The target is aminodeoxychorismate synthase component 2, from Bacteria; the sequence used may be one domain of it.

Target sequence: MKAGISLDVIRHYAGRLPILGVCLGHQAMAQAFGGKVVRAAKVMHGKTSPITHNGEGVFRGLANPLTVTRYHSLVVEPDSLPACFDVTAWSETREIMGIRHRQWDLEGVQFHPESILSEQGHQLLANFLHR

Starting binder sequence: QSVLEEVKKYVDEDIENTKLIISDRIPEKHYILFIPDSLKEVGIIIDLSKVKTLLRIDEKYPSVSVVRLSDNIKGLLVYEDGNGEHPPPLRKPQ

Co-folded model of the target and the binder:
């Protein structure tokens, strides 16, 4: 709903070209496959926090834990995550911070890798762009 | 004609060299909705203050633009407004 054109683009192009969803785009990606987006327990307002990740996809070769910038009041509800996605990253309070489709080049992160305060954010984006 | 149909006109002509990045905003004006493979050396976020908008697809959807990334390379920027539930973007240093 809130990610109208994003949902349309994801639904049309998933499996046909690489897609990285960032923040709202990550949430829209989960929604496109039936996931639910809910209010976070804690609103993040330009704060950094550590995440842990699985070293795959956009996280290849990155520090673990990784310090990232978060700007969100919503998260993907973990129990609703469609089975076609694996969780790739988690916050200290076990919120989903990354997802990756098991088959397609379709990946999302809840945080903002483009922010100067995000550790290795350029390398994360390069992992997507160069693969 | 829907916004999606306009997006398809630009993406479908070069789909094998197109990647999409979808986000809710450009808090530091540094990201692109999709980037053709030919931009591998520019695998970092591009400073959007230096990118010219080539085409607005529809004034009703001002968040969708075709932009020039270099002399011979274009990308499509889709920026959706937050719904007011997001905090303000982080101020970039400078």
């Amino acid at each position: 709903m809130k990610a109208g054109i994003s949902l349309d683009v994801i639904r049309h192009y998933a499996g046909r070209l690489p897609i990285l969803g960032v923040c709202l785009g990550h949430q829209a990606m989960a929604q496109a496959f039936g996931g639910k987006v809910v209010r976070a327990a804690k609103v993040m307002h330009g704060k950094t926090s550590p995440i842990t990740h699985n070293g795959e996809g956009v996280f290849r070769g990155l520090a673990n834990p990784l310090t990232v910038t978060r700007y969100h009041s919503l998260v993907v509800e973990p129990d609703s995550l469609p089975a076609c996605f694996d969780v790739t990253a988690w916050s200290e309070t076990r919120e989903i911070m990354g997802i990756r489709h098991r088959q397609w080049d379709l990946e999302g992160v809840q945080f903002h890798p483009e922010s100067i305060l995000s550790e290795q954010g350029h390398q994360l984006l390069a992992n997507f762009l160069h693969r | 004609q829907s916004v999606l149909e306009e997006v398809k006109k630009y993406v479908d002509e070069d789909i094998e060299n197109t990647k999409l990045i979808i986000s809710d905003r450009i808090p530091e004006k540094h990201y692109i909705l999709f980037i053709p493979d030919s931009l591998k050396e520019v695998g970092i976020i591009i400073d959007l203050s230096k990118v010219k908008t080539l085409l607005r697809i529809d004034e009703k959807y001002p968040s969708v633009s075709v932009v020039r990334l270099s002399d011979n390379i274009k990308g499509l920027l889709v920026y959706e407004d937050g719904n007011g539930e997001h905090p303000p973007p982080l101020r970039k240093p400078q």

Every structure and every statement about binding below is the output of computer prediction, and none of it has been measured.

Trial 1 combines three changes to the starting design, the first baseline: Leu4 to Phe on helix 1, Leu20 to Phe on strand 1 and Glu28 to Leu on helix 2. Together they are predicted to destabilize the complex, so the baseline stays. Leu4 packs against target Asp8 and Val9, and Phe4 adds Ile5 and His12. Phe20 keeps the strand pairing with target Pro18 and Leu20 and gains Val9. Only position 28 loses anything, a slight touch on target Ser115. The contacts do not explain the result.

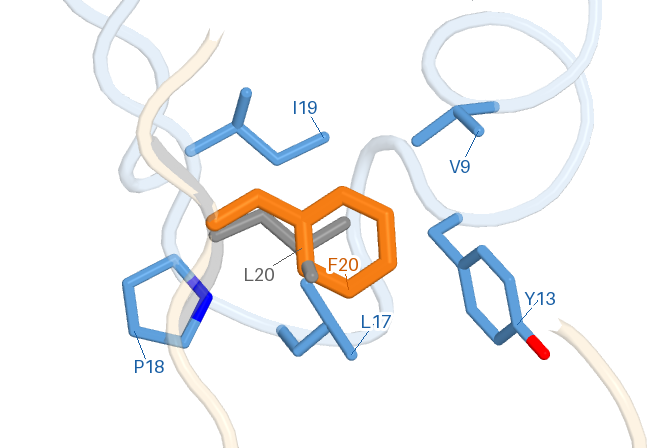
Binder Leu20 (gray) changed to Phe (orange), with target Val9, Tyr13, Leu17, Pro18 and Ile19 in blue. These views use one predicted model apiece and draw its polar contacts as dashes; a bond that most other predictions lack is treated as absent in the text.

Trial 2 makes the changes Asp12 to Asn on helix 1, Ile21 to Ala on strand 1 and Glu85 to Lys in a loop. The set is predicted to destabilize the complex severely, and none of it is kept. In the baseline, Asp12 hydrogen-bonds to target Tyr13 and Ile21 packs against target Phe128, while Glu85 has no lasting contact. The variant's placement is too uncertain for its new contacts to be read. One possible reason is that alanine offers Phe128 much less nonpolar surface than isoleucine does.

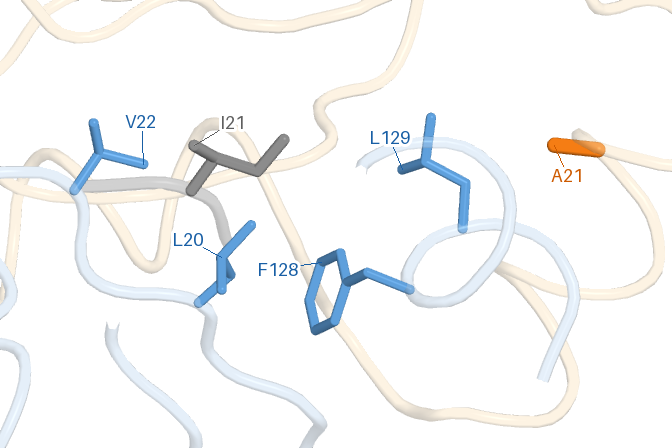
Binder Ile21 changed to Ala, the variant laid onto the earlier design's pose, with target Leu20, Val22, Phe128 and Leu129.

Trial 3 changes Lys8 to Phe on helix 1, His30 to Asp on helix 2 and Pro88 to Tyr in a loop. This set is predicted to stabilize the complex, and all three changes enter the baseline. Phe8 still packs against target His12 and Tyr13, and its backbone now hydrogen-bonds to Tyr13. Residue 30 has no lasting target contact before or after, and Tyr88 loses the faint touch that Pro88 has on target His45 and Tyr71. The binder also shifts, bringing Asp12 against Tyr13. Nothing here separates the three changes, so none can take the credit.

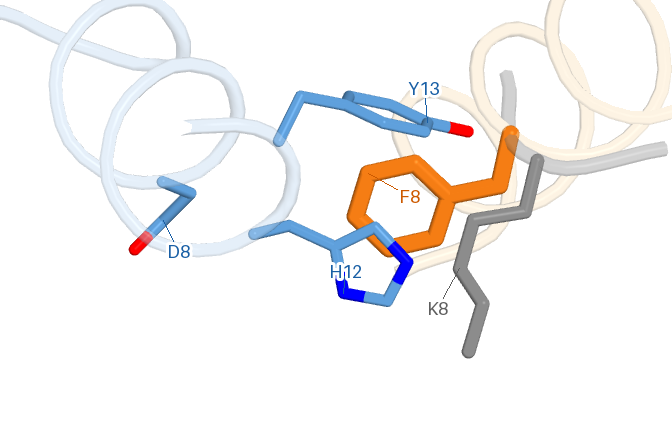
Binder Lys8 changed to Phe, with target Asp8, His12 and Tyr13.

Trial 4 places Glu13 to Pro, in the loop after helix 1, alongside Ser23 to Val on strand 1 and Pro62 to Val on strand 3. A large destabilization of the complex is predicted, and the baseline is unchanged. Val23 still packs against target Val22 but gives up the serine's hydrogen bond to that residue's backbone, while Val62 only grazes target Ile5. Elsewhere, the Phe8 backbone bond to Tyr13, the packing of Ile22 on Val9 and the Asp24 bond to the backbone of target Leu24 all disappear. Proline's rigidity at position 13 may contribute to this shift.

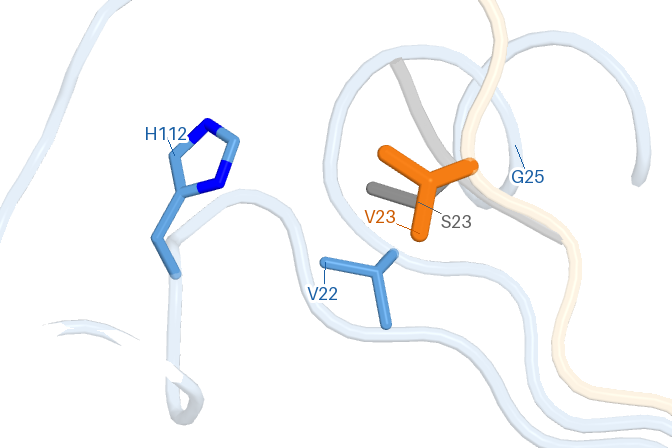
Binder Ser23 changed to Val, with target Val22, Gly25 and His112.

Trial 5 pairs Glu6 to Arg on helix 1 with Arg25 to Lys in the loop after strand 1. The pair is predicted to destabilize the complex, and the baseline stands. Residue 6 has no lasting target contact in either form. Lys25 does gain packing on target Tyr71 and His112, but the shifted pose loses two polar links: Lys19 to the backbone of target Phe128, and Glu80 to target Ser6. Those losses may outweigh the new packing.

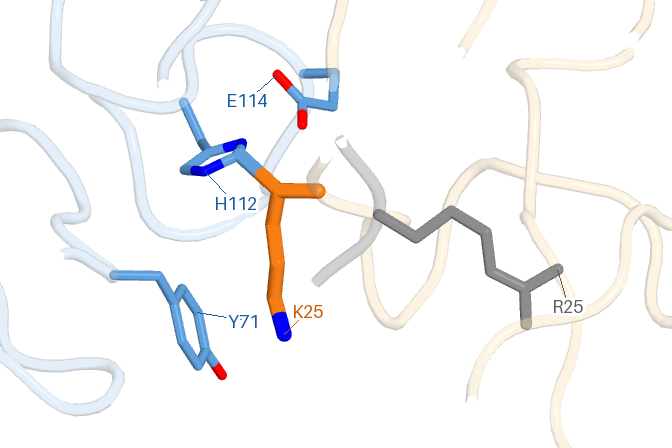
Binder Arg25 changed to Lys, with target Tyr71, His112 and Glu114.

Trial 6 tests Leu4 to Met and Phe8 to Trp, both on helix 1, with Pro27 to Phe in a loop. The combination is predicted to destabilize the complex and is not adopted. Met4 keeps target Ile5 but loses Asp8. The larger Trp8 retains His12, Tyr13 and the backbone hydrogen bond, and adds Asp8 and Val9. Phe27 exchanges target Tyr71 for Glu114, and Asp12 forms a salt bridge with target Arg16. With more contacts gained than lost, the listed interactions do not account for the decline.

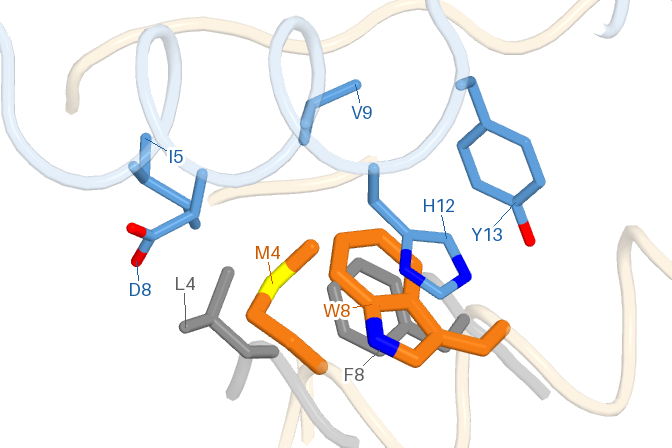
Binder Phe8 changed to Trp and Leu4 to Met, with target Ile5, Asp8, Val9, His12 and Tyr13.

Trial 7 returns to two earlier positions with Asp12 to Asn and the milder Ile21 to Val. The pair is predicted to destabilize the complex by a wide margin, leaving the baseline as it was. Asn12 keeps both its hydrogen bond and its packing with target Tyr13, and Val21 still packs against Phe128. The losses lie nearby: Ile22 leaves Val9, Asp24 loses its bond to the backbone of Leu24, and Ile26 leaves His112. Valine's smaller size may make it a poorer filler than isoleucine, though the asparagine change cannot be ruled out.

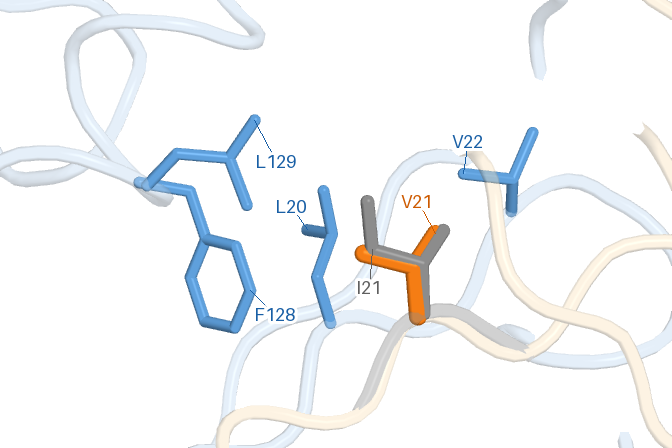
Binder Ile21 changed to Val, with target Leu20, Val22, Phe128 and Leu129.

Trial 8 consists of Phe8 to Lys on helix 1 and Pro36 to Val on helix 2. It is predicted to stabilize the complex greatly, and both changes join the baseline. Lys8 packs only against target His12, giving up Tyr13 and the backbone hydrogen bond. Residue 36 has no lasting target contact before or after. As the pose shifts, Leu4 moves from Ile5 and Asp8 to His12, Leu20 reaches Val9, and Asp24 packs on His112. Removing a proline from within a helix may help, but the two changes are not separated, and the contacts do not explain so large a gain.

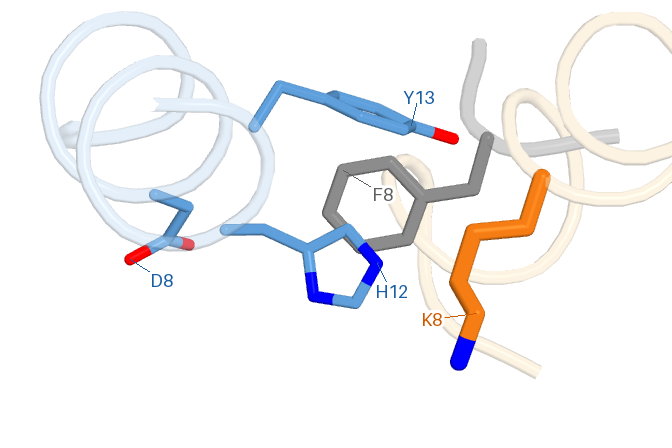
Binder Phe8 changed to Lys, with target Asp8, His12 and Tyr13.

Trial 9 brings together Glu6 to Arg, Ser23 to Val and Pro62 to Val, each seen before in other company. Here the trio is predicted to stabilize the complex, and it is carried forward. Arg6 still has no lasting target contact, and Val62 packs against target Ile5 just as Pro62 does. The visible difference is at position 23, where serine hardly meets target Val22 and valine packs against it. A nonpolar side chain plausibly suits this nonpolar neighbor, although the three changes arrive together.

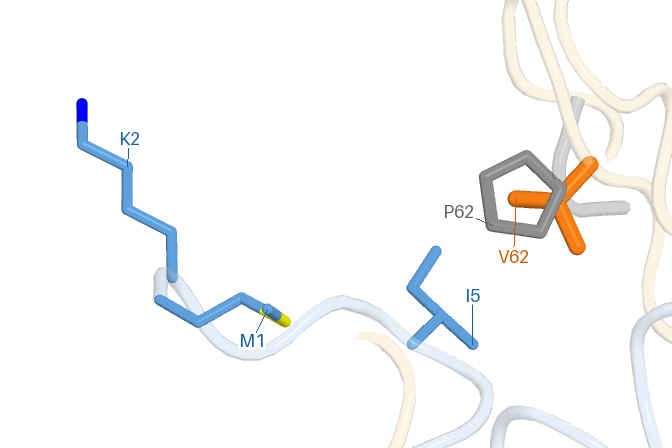
Binder Pro62 changed to Val, with target Met1, Lys2 and Ile5.

Trial 10 shortens two side chains, with Val11 to Ala on helix 1 and Glu80 to Asp on strand 4. The result is a predicted strong destabilization of the complex, and the baseline holds. Ala11 still packs against target Tyr13. Asp80, however, loses both the hydrogen bond to target Ser6 and the packing on Leu24 that Glu80 provides, perhaps because its side chain is shorter. Leu20 also leaves Val9, and Phe34 leaves Pro113 and Glu114.

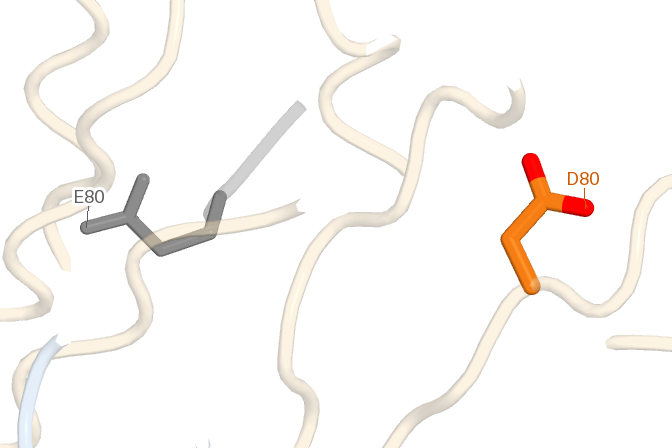
Binder Glu80 changed to Asp, the old binder laid onto the new pose, with no target residue close enough to be drawn.

Trial 11 joins Val3 to Ala on helix 1 with Asp37 to Tyr on helix 2. Both are rejected, as the complex is predicted to be much less stable. Ala3 still packs against target Ile5, with a smaller side chain. Tyr37 loses the contact Asp37 has with target His122, where an acidic group may suit the histidine better. Leu20, Asp24 and Phe34 also lose packing, on Val9, Cys23 and Pro113 respectively.

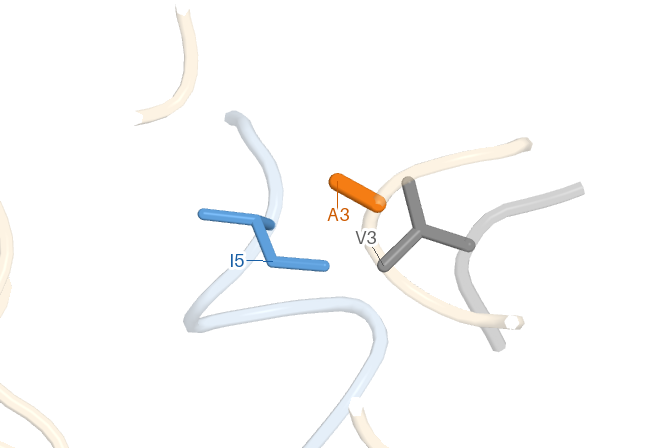
Binder Val3 changed to Ala, with target Ile5.

Trial 12 alters Ile22 to Leu and Asp24 to Thr on strand 1, and Glu80 to Ser on strand 4. These changes are predicted to destabilize the complex strongly, and the baseline remains. Leu22 keeps its strand pairing and Ile10, and exchanges Gly25 for Val9 and Ile19. Thr24 retains only Leu24, losing Cys23, His112 and the hydrogen bond to the Leu24 backbone. Ser80 has no lasting target contact. The loss of two acidic side chains that hydrogen-bond to the target is a likely contributor.

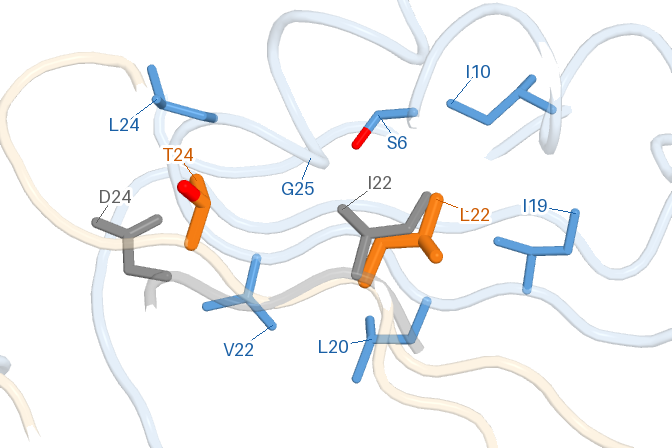
Binder Ile22 changed to Leu and Asp24 to Thr, with target Ser6, Ile10, Ile19, Leu20, Val22, Leu24 and Gly25.

Trial 13 enlarges two helix 1 residues, Val3 to Leu and Lys8 to Arg. The complex is again predicted to be far less stable, so neither change is kept. Leu3 still packs against target Ile5, and Arg8 gains a hydrogen bond to His12 and packing on Tyr13. Farther away, Leu20 loses Val9, Val62 loses Ile5 and Leu76 loses Tyr13. The extra bulk may disturb the fit, but the contacts at the changed positions do not show why.

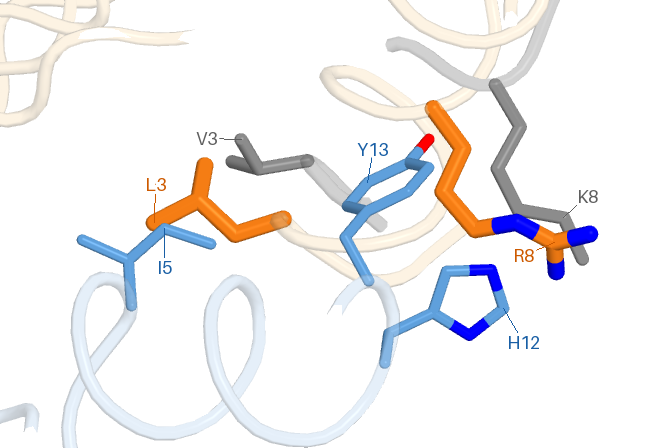
Binder Lys8 changed to Arg and Val3 to Leu, with target Ile5, His12 and Tyr13.

Trial 14 applies Ile22 to Tyr on strand 1, Phe34 to Asp on helix 2 and Arg91 to Gly in the final loop. The trio is predicted to destabilize the complex heavily and is dropped. Tyr22 keeps its strand pairing and gains a hydrogen bond to the backbone of target Ser6. Asp34 loses all of Phe34's packing, on Pro113, Glu114, Gly121, His122 and Leu125, and Gly91 loses a backbone pairing with Glu114. A small, charged side chain is probably a poor replacement for the broad nonpolar ring at position 34.

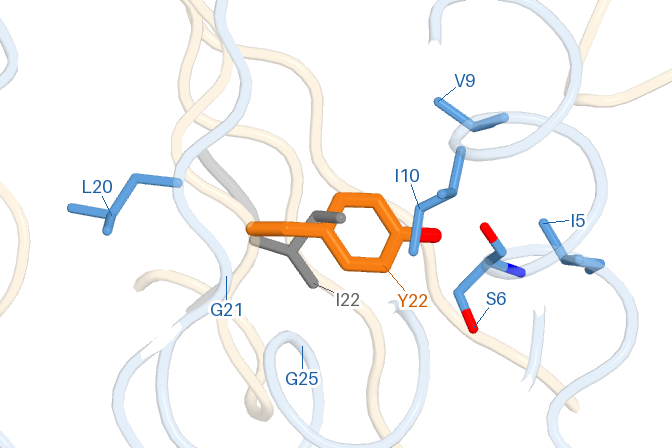
Binder Ile22 changed to Tyr, with target Ile5, Ser6, Val9, Ile10, Leu20, Gly21 and Gly25.

Trial 15 sets Asp12 to Met on helix 1 beside Val78 to Thr and Glu80 to Asp on strand 4. A marked destabilization of the complex is predicted, and the baseline is retained. Met12 loses the hydrogen bond to target Tyr13, and Asp80 once more loses Ser6 and Leu24. Thr78 gives up a faint touch on Ser6. Nearby Ile15 also comes away from Tyr13, Arg16 and Leu17. Replacing a charged side chain with a nonpolar one at position 12 may be part of the cause.

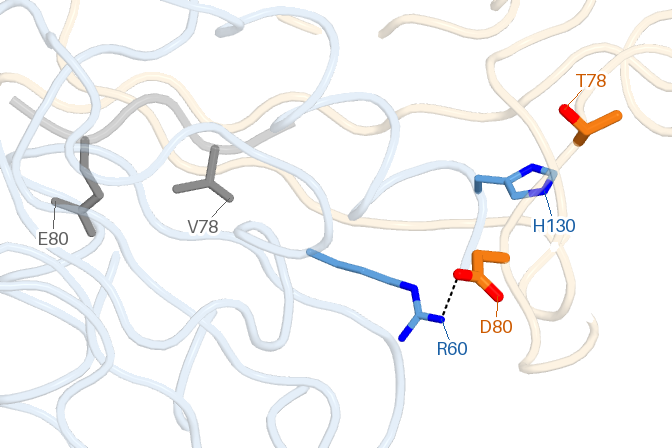
Binder Glu80 changed to Asp and Val78 to Thr, the old binder laid onto the new pose, with target Arg60 and His130.

Trial 16 changes Val78 to Lys on strand 4 and Glu85 to Pro in a loop. The two are predicted to destabilize the complex sharply, and the baseline does not move. Lys78 loses valine's light touch on target Ser6, while residue 85 has no lasting contact in either form. The pose shifts, costing Leu20 its packing on Val9, Val62 on Ile5 and Leu76 on Tyr13. A long, charged lysine may fit poorly where a compact nonpolar valine sat.

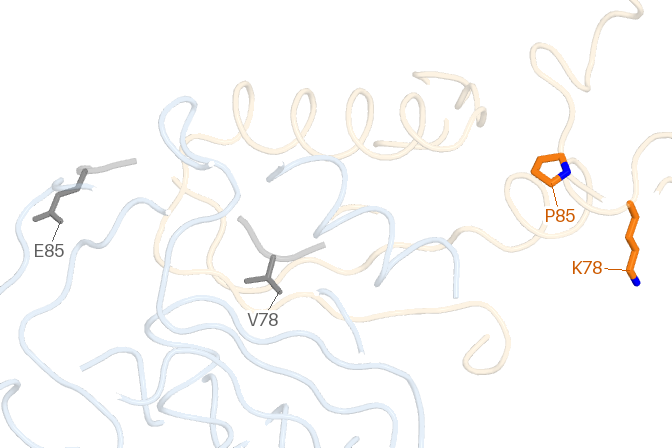
Binder Val78 changed to Lys and Glu85 to Pro, the old binder laid onto the new pose, with no target residue close enough to be drawn.

Trial 17 introduces two aromatic residues, Thr18 to Phe on strand 1 and Val62 to Tyr on strand 3. The complex is predicted to be about as stable as before, and the baseline is kept. Phe18 only brushes target Leu17 and Pro18, where Thr18 packs on Leu17. Tyr62 still packs against Ile5. Small gains elsewhere, including Asp12 on Tyr13 and Ile22 on Ser6, may offset the weaker contact at position 18.

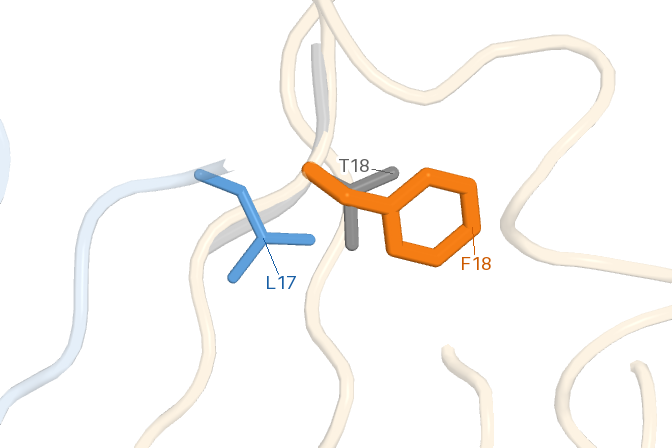
Binder Thr18 changed to Phe, with target Leu17.

Trial 18 combines Leu20 to Asp and Ile22 to Tyr on strand 1 with Phe34 to Leu on helix 2. It is predicted to destabilize the complex profoundly, and nothing is carried forward. In the baseline, Leu20 packs against target Val9 and Ile19, Ile22 against Ile10 and Gly25, and Phe34 against five residues from Pro113 to Leu125. No dependable placement emerges for the variant, so its contacts cannot be compared. A charged aspartate among nonpolar Val9 and Ile19 is a plausible part of the problem.

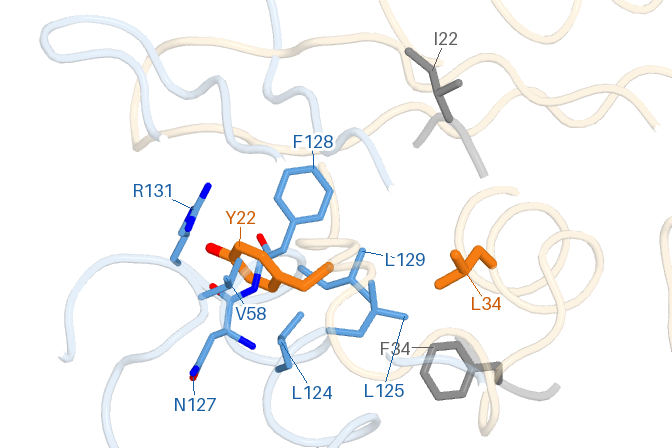
Binder Ile22 changed to Tyr and Phe34 to Leu, the variant laid onto the earlier design's pose, with target Val58, Leu124, Leu125, Asn127, Phe128, Leu129 and Arg131.

Trial 19 substitutes Ile22 to Val on strand 1, and Ile35 to Lys and Leu39 to Phe on helix 2. The outcome is a large predicted destabilization of the complex, so the baseline stands. Val22 keeps its strand pairing but trades Ile10 and Gly25 for Ser6. Lys35 loses target Leu125, and Phe39 loses Leu129. Placing a charged lysine at a nonpolar contact is a likely contributor, though the three changes cannot be separated.

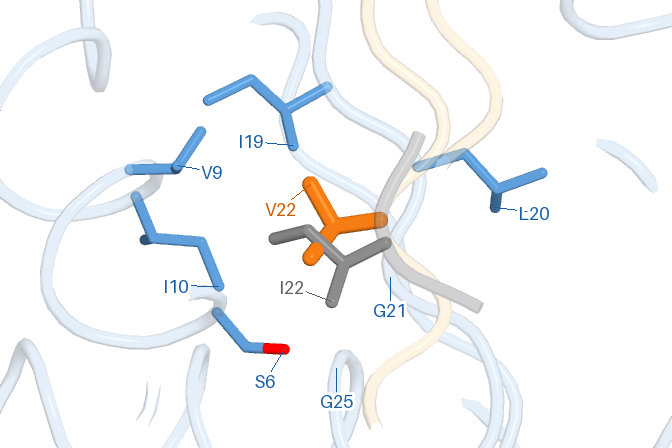
Binder Ile22 changed to Val, with target Ser6, Val9, Ile10, Ile19, Leu20, Gly21 and Gly25.

The best design overall is the baseline set in trial 9, which is predicted to form a far more stable complex than the starting design.

Final binder sequence: QSVLERVKKYVDEDIENTKLIIVDRIPEKDYILFIVDSLKEVGIIIDLSKVKTLLRIDEKYVSVSVVRLSDNIKGLLVYEDGNGEHPYPLRKPQ

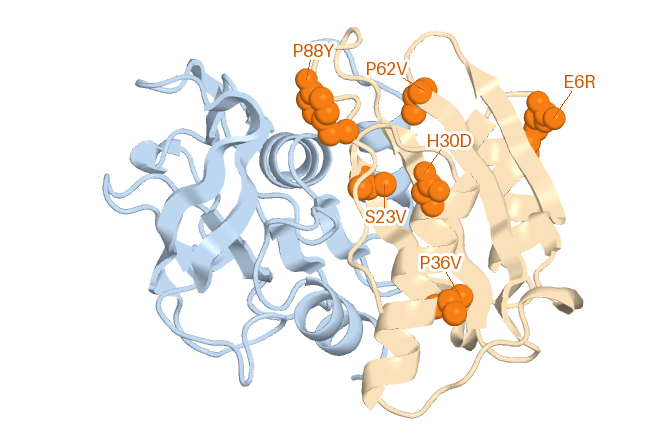
The whole final complex, with the target in pale blue, the binder in pale orange and the side chains that differ from the start as orange spheres.

The predictions favor a binder whose strand 1 pairs with the target's edge strand and fills its surroundings with nonpolar side chains. Leucine at position 20 and isoleucine at 21 and 22 outperform every replacement tried, though always in combination with other changes. Valine at 23 appears in the best design, against target Val22. On helix 1, valine at 3 and leucine at 4 are favored near Ile5 and His12, and aspartate at 12 bonds to Tyr13. Lysine at 8 belongs to the best design, but its own effect is unresolved.

On helix 2, phenylalanine at 34 covers the surface from Pro113 to Leu125, supported by isoleucine at 35 and leucine at 39, with aspartate at 37 near His122. Glutamate at 80 reaches Ser6 and Leu24, while the shorter aspartate and serine lose both. Aspartate at 24 bonds to the Leu24 backbone. Positions 18 and 62 appear more tolerant, since their joint change to aromatic residues makes little difference.

The predictions advise against charge at nonpolar contacts such as 20, 34 and 35, and against trimming the isoleucine at 21. They also caution that added contacts alone are a poor guide, because several variants gain them and still fare worse. As most changes were tested together, these preferences are best read as patterns, not as proven effects of single residues.